A tryptophan on a helix of the target, a polyketide cyclase/dehydrase from Actinomycetes, was the landmark of this site. Around it lay a largely hydrophobic surface, bordered by a second tryptophan in a loop and an arginine-bearing strand.

Target sequence: MEVLLNAPNATGRIEIDAAPEAVYSLVSDPGQLAGLAEEYAGHRWVGGACEPAVGAKFRGRNRRGFRRWSTLSTITDAEPGRRFGFEVTSVAGLPVARWQYDFEPARDGCVVVESMWERRPAWFEVATSTVTGVWDREQANTANIAATLARLKRAAEASR

Starting minibinder, 63 residues in three helices: MDDEEKKRAVKIVKDALKSGYLDDGSAEDAIEHLKKKAKDADDPLRKIYEALIDVLENYLRSR

In silico complex, binder last:
Amino acid sequence: MEVLLNAPNATGRIEIDAAPEAVYSLVSDPGQLAGLAEEYAGHRWVGGACEPAVGAKFRGRNRRGFRRWSTLSTITDAEPGRRFGFEVTSVAGLPVARWQYDFEPARDGCVVVESMWERRPAWFEVATSTVTGVWDREQANTANIAATLARLKRAAEASR
Amino acid sequence: MDDEEKKRAVKIVKDALKSGYLDDGSAEDAIEHLKKKAKDADDPLRKIYEALIDVLENYLRSR
Repeated sequence: MEVLLNAPNATGRIEIDAAPEAVYSLVSDPGQLAGLAEEYAGHRWVGGACEPAVGAKFRGRNRRGFRRWSTLSTITDAEPGRRFGFEVTSVAGLPVARWQYDFEPARDGCVVVESMWERRPAWFEVATSTVTGVWDREQANTANIAATLARLKRAAEASR
Repeated sequence: MDDEEKKRAVKIVKDALKSGYLDDGSAEDAIEHLKKKAKDADDPLRKIYEALIDVLENYLRSR
């Protein structure tokens, strides 16, 4: 558990006119969450997991151009309507990122905050920046968070 | 940071070049960014930047 109080590398906030538990259900389903990301091509629960719970793992399959790679996500927080969090590692076991969604009840729905912390060691960050062409990762991640939250809002409000 | 981290970084970039994920324009752009970062970096990170520049420049010369 990352209990140290370092600020996330990227974050965004949005108001959603849906119950926190309903929005949590969309976020905590890796298949539905994956539909919001451009590079994400699929997912699979591993190790006998079949639902979001602390310790459960899911693999993501990713594609960019001709290159394909897998990631492994380990759920660290699974509190319906409050928090969903997970740590991402590469297939080689290298730390990649932590992602976290926080939900706060509001009069007509909830406020959702999506946050990301960078976990890559410097050499790995350099290699991936070289390959991807993304040299301002914080700006890119901030924009991606905003887009993801907007898509989440549309999905959650459509299914009220 | 050690020689193994440099080798791993080089392998990732070489694999991307071999697969066609990096094209000539992307390689040229990457060299420009890597050179800027190398100017401000200390060893051992600077050695990784320089190794990646060498890989990319050798690739472009072989085209």

All structures and effects on binding were computed, not measured, and may be mistaken. Residues numbered up to 63 belong to the binder, and higher numbers to the target. Each round mutated the parent, the best design so far.

## Round 1

E5→N changed a helix 1 residue resting on the target's W123. In helix 2, D29→E and H33→Q changed residues that brushed W135 and lay against it, respectively. Computed binding held level, and the parent stayed. N5 added a hydrogen bond to W123 without evident benefit, Q33 kept its contact, and E29 made no steady one.

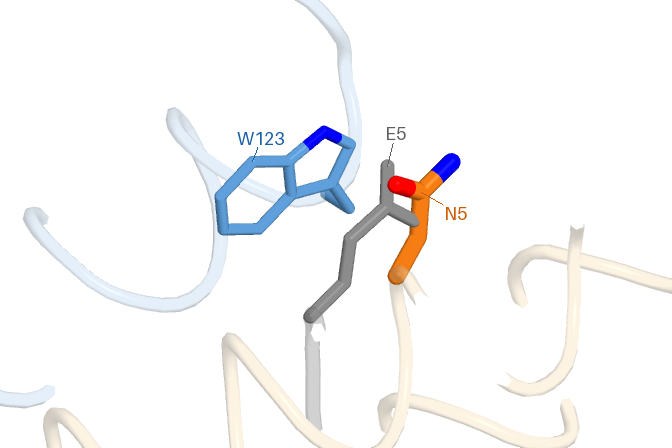
E5→N beside W123, with the old side chain gray, the new one orange and the target blue. Throughout, dashed lines are the polar contacts of just the one model drawn; the text goes by what most predictions agree on, which may be fewer bonds.

## Round 2

A30→S replaced a helix 2 alanine lying against W135, while S19→K and R63→Q altered residues with no lasting target contact. Computed binding went up, and this design became the parent. S30 hydrogen-bonded to R67 and the backbone of T130. The binder's loop residue Y21 moved from R67 and V131 to R68 and W69, pairing backbones with R68. The new hydroxyl was the likeliest contributor, though it was not tested alone.

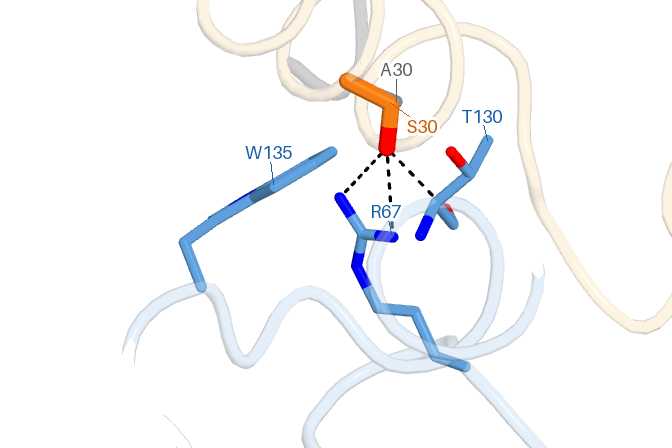
A30→S with R67, T130 and W135, the old binder overlaid on the new pose.

## Round 3

E5→D and A9→S altered helix 1, where E5 leaned on W123 and A9 grazed W123 and A127. S30→G removed the hydroxyl bonded to R67 and T130. The variant was a poorer predicted binder. D5 and S9 each hydrogen-bonded to W123, but position 30 lost its bonds and Y21 its backbone pairing. Those losses, and glycine's weak helix propensity, probably outweighed the gains.

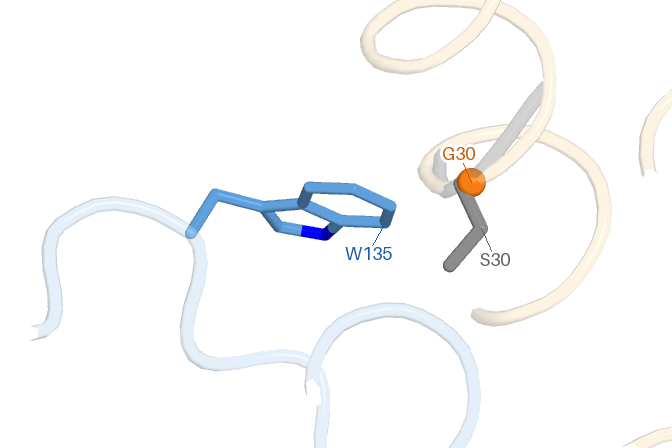
S30→G near W135, the old binder overlaid on the new pose.

## Round 4

E5→N and R8→G changed two residues flanking W123, and Y21→F changed the ring lying on R68 and W69. Computed binding barely moved, so the parent stayed. N5 hydrogen-bonded to W123, G8 hardly reached it, and F21 kept the tyrosine's contacts. Neither the long arginine nor the tyrosine hydroxyl seemed essential.

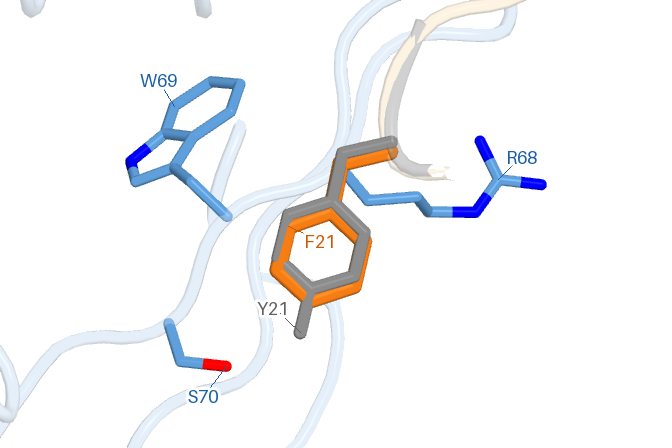
Y21→F beside R68, W69 and S70.

## Round 5

I12→L reshaped a helix 1 residue nestled against W123, F124 and A127. D23→G removed a loop side chain touching F66, and S26→A altered a helix 2 contact with R67. Computed binding went down. L12 let go of W123 and G23 of F66, while A26 preserved the serine's contacts. Thinner packing or a more flexible loop may have been responsible.

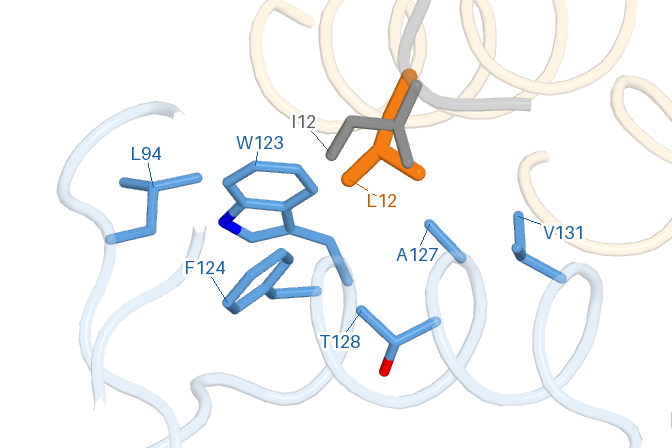
I12→L among target residues including W123, F124 and A127.

## Round 6

E5→Y put a ring where glutamate met W123, and L34→V shortened a helix 2 residue on W135. This was a far poorer predicted binder. Both new residues kept their partners, but the pose shifted, separating helix 1 from F124 and V131. Either the added bulk or the shorter, branched valine could have unsettled the fit.

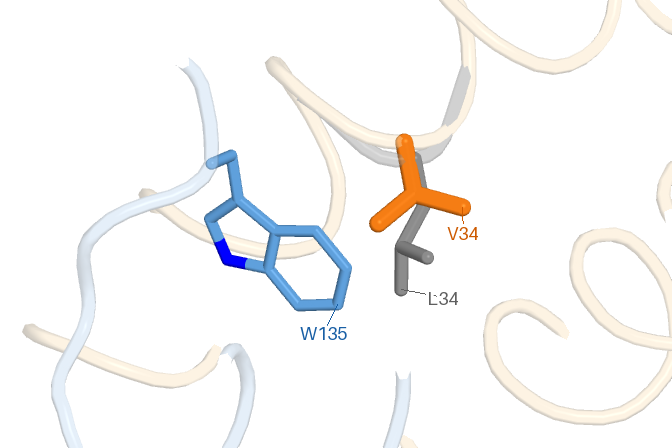
L34→V beside W135, the old binder overlaid on the new pose.

## Round 7

I12→V trimmed the side chain touching W123, F124 and A127, and Y21→H replaced the ring on R68 and W69. The pair gave a better predicted binder, which became the parent. V12 retained F124 and A127, and neighbouring V13 gained A127. H21 left W69 but kept the backbone pairing and added a hydrogen bond to the backbone of R68. Its polar ring plausibly suited the strand edge, although the two mutations were never separated.

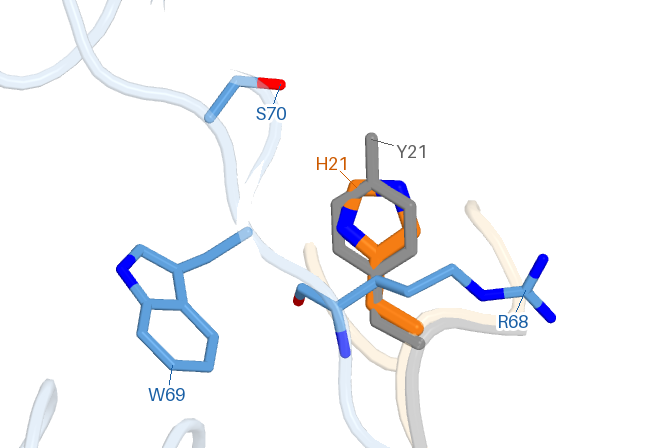
Y21→H beside R68, W69 and S70.

## Round 8

L22→V shortened a loop residue resting on V131, while H33→Y and L34→Y enlarged two residues on W135. Computed binding went down sharply. Both tyrosines formed hydrogen bonds, Y33 to W135 and Y34 to V126 and T130. However, V22 slid to T130, A16 left V131, and R67 lost its salt bridge with D29 and its bond with S30. The new bonds apparently could not repay this disruption.

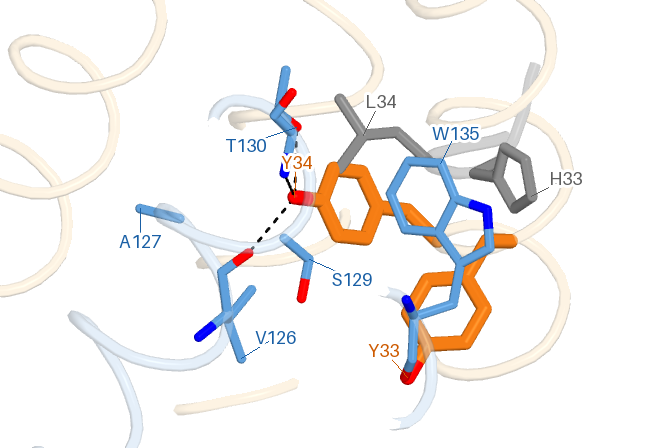
L34→Y and H33→Y near V126, T130 and W135.

## Round 9

R8→K changed a contact with W123, and S30→A removed the hydroxyl linking R67 and T130. A much poorer predicted binder resulted. K8 still lay on W123, but A30 made no hydrogen bonds, and H21 lost its backbone pairing with R68. Since position 8 had tolerated even glycine, the missing hydroxyl was the probable cause.

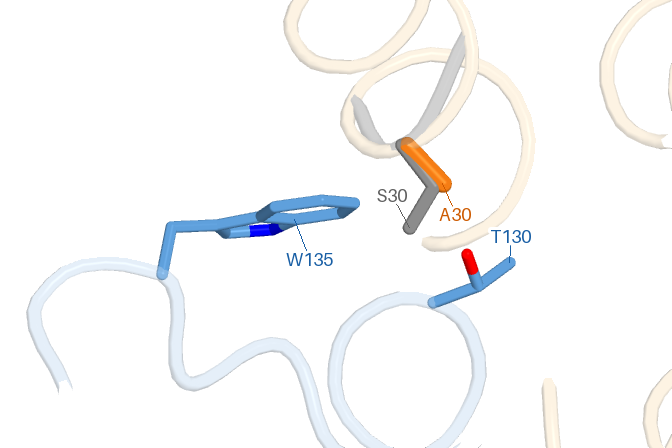
S30→A near T130 and W135, the old binder overlaid on the new pose.

## Round 10

The mutations were E5→A at W123, L22→N at V131, and D29→E at the salt bridge with R67. Computed binding went down steeply. A5 still touched W123, but N22 and E29 lost steady contact, and H21 came away from R68. A polar amide was probably a poor substitute for leucine against the nonpolar V131.

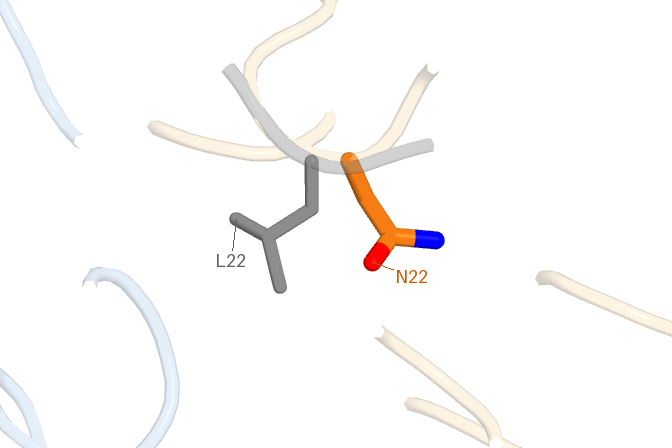
L22→N, the old binder overlaid on the new pose, with no target residue close enough to draw.

## Round 11

L22→M and H33→Q changed contacts with V131 and W135, and Y49→R replaced a helix 3 ring on V126. Predicted binding was essentially unchanged, and the parent remained. All three kept their partners. Methionine likely supplied leucine's nonpolar reach, and arginine's aliphatic stem may have stood in for the ring.

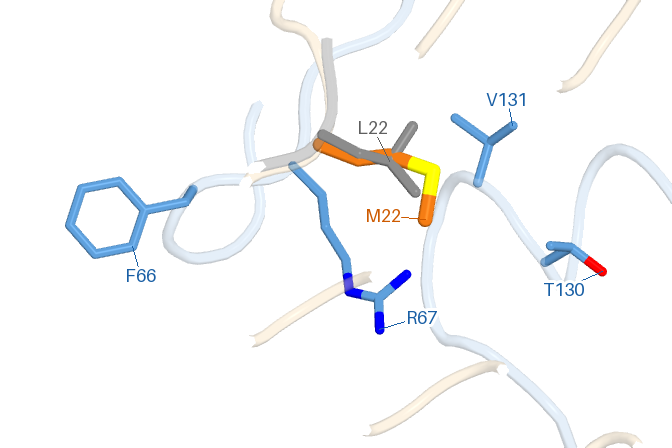
L22→M among F66, R67, T130 and V131.

## Round 12

A9→V enlarged a residue skimming W123 and A127, G20→L filled out a loop position without steady contact, and L45→F enlarged a helix 3 residue on A122. The variant was a far poorer predicted binder. No reliable pose emerged, so contacts could not explain why. Crowding at the target helix and loss of the glycine's flexibility were both possible.

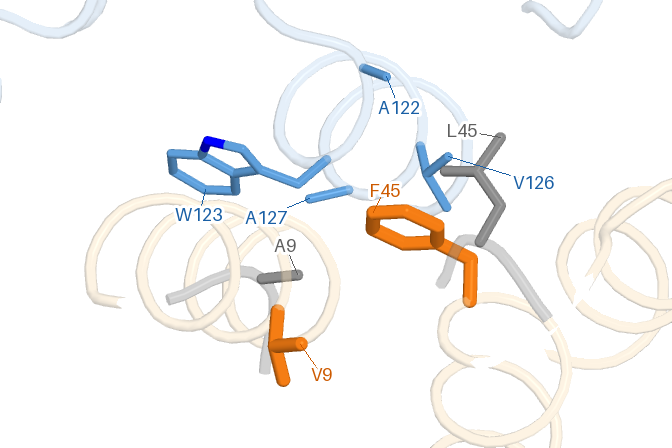
A9→V and L45→F near A122, W123, V126 and A127, the variant overlaid on the earlier pose.

## Round 13

R8→A shortened a residue on W123, and K37→H replaced a helix 2 lysine that only grazed W135. Computed binding stayed about level, leaving the parent in place. A8 still touched W123 and H37 settled against W135. Position 8 again appeared undemanding.

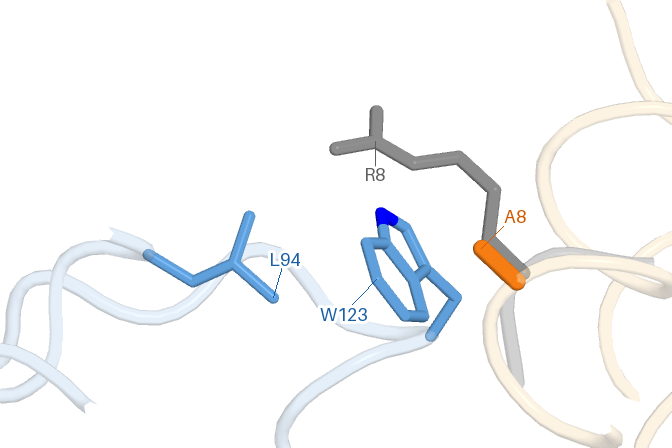
R8→A beside L94 and W123.

## Round 14

L22→M at V131 was paired with D29→E at the R67 salt bridge. The result was neither a better nor a poorer predicted binder, and was not carried forward. Both interactions survived. Glutamate's acceptability here pointed to N22 as the likelier problem in round 10.

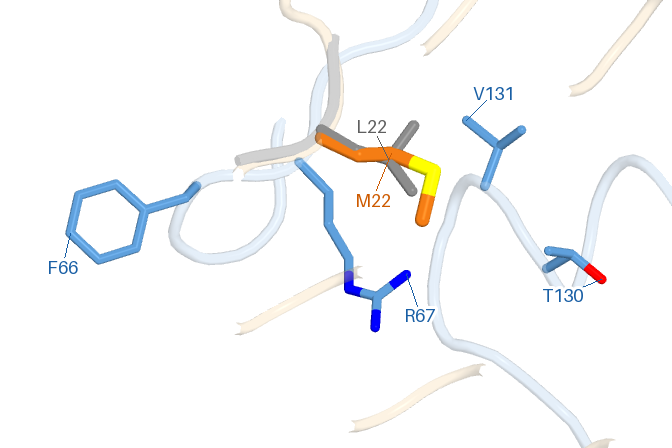
L22→M with F66, R67, T130 and V131.

## Round 15

A9→K lengthened the small residue near W123 and A127, and L22→V shortened the one on V131. Computed binding went down by a wide margin. K9 lay on W123, but E5 and R8 lost it, V12 left F124, and V22 scarcely reached V131. Lysine may have pried helix 1 away, while valine again seemed too short.

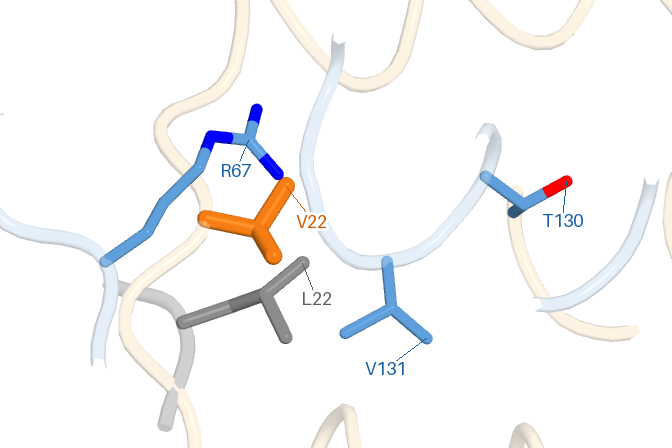
L22→V near R67, T130 and V131.

## Round 16

G20→Y changed the loop glycine, which had no steady partner. H21→L and S30→F replaced the residues hydrogen-bonded to R68 and to R67 and T130. This made a much poorer predicted binder. Without a trustworthy pose the cause was uncertain, but neither leucine nor phenylalanine could have offered those side-chain bonds.

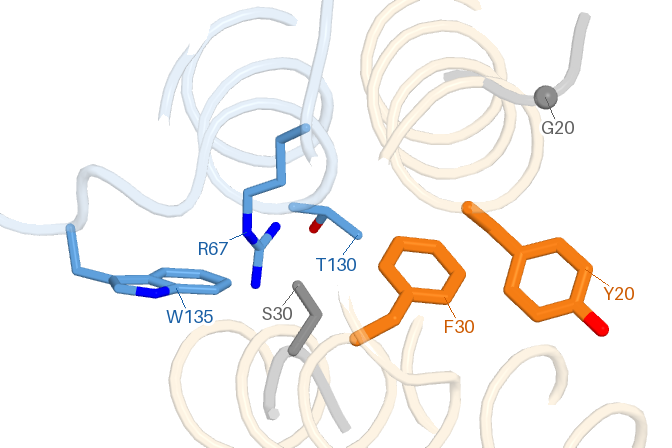
S30→F and G20→Y with R67, T130 and W135, the variant overlaid on the earlier pose.

## Round 17

E5→N and L22→M revisited the contacts with W123 and V131. Computed binding showed no real change, and the parent stood. M22 held V131, and the hydrogen bond from N5 to W123 once more brought no evident gain.

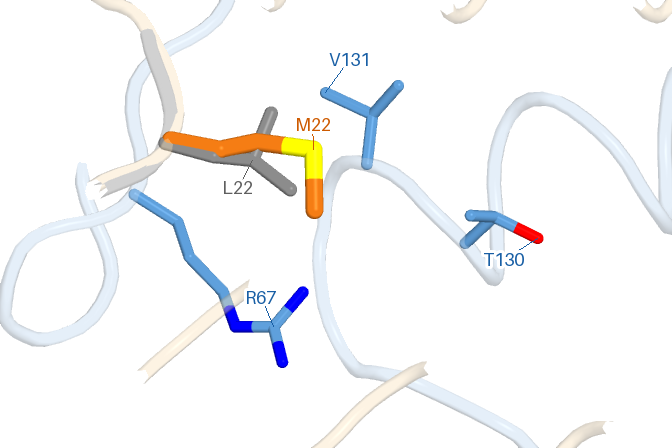
L22→M beside R67, T130 and V131.

## What the target favored

The best design came from round 7 and carried I12→V, S19→K, Y21→H, A30→S and R63→Q. It was a far better predicted binder than the start, with a confidently modelled interface.

Final sequence: MDDEEKKRAVKVVKDALKKGHLDDGSAEDSIEHLKKKAKDADDPLRKIYEALIDVLENYLRSQ

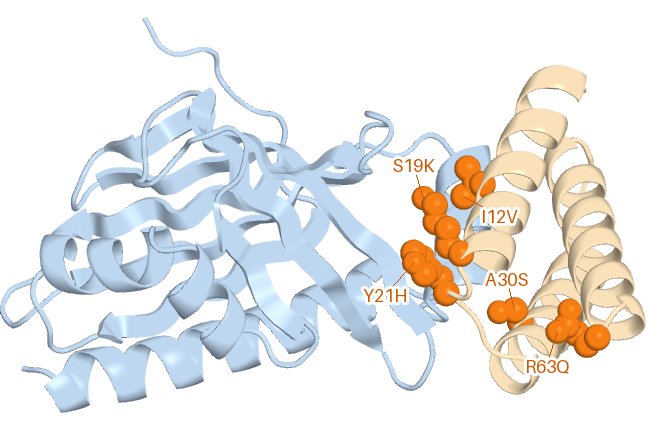
The final complex, with the target pale blue, the binder pale orange and side chains that differ from the start as orange spheres.

The predictions favored a nonpolar face along the target helix: V12, V13 and A16 against F124, A127, T130 and V131, with L45, I48, Y49 and L52 covering A122, W123 and V126. Position 22 suited leucine or methionine, long enough to reach V131, and L34 lay against W135.

Beside this face, they favored precisely placed polar groups: serine at 30 bridging R67 and the T130 backbone, histidine at 21 bonding to the R68 backbone, and an acid at 29 facing R67. Positions 5, 8, 33 and 49 accepted some variety, and extra hydrogen bonds to W123 brought no evident benefit.

The changes to avoid, inferred from rounds that combined mutations, were loss of the hydroxyl at 30, a short or polar residue at 22, added bulk at 9 or 20, and valine or tyrosine at 34.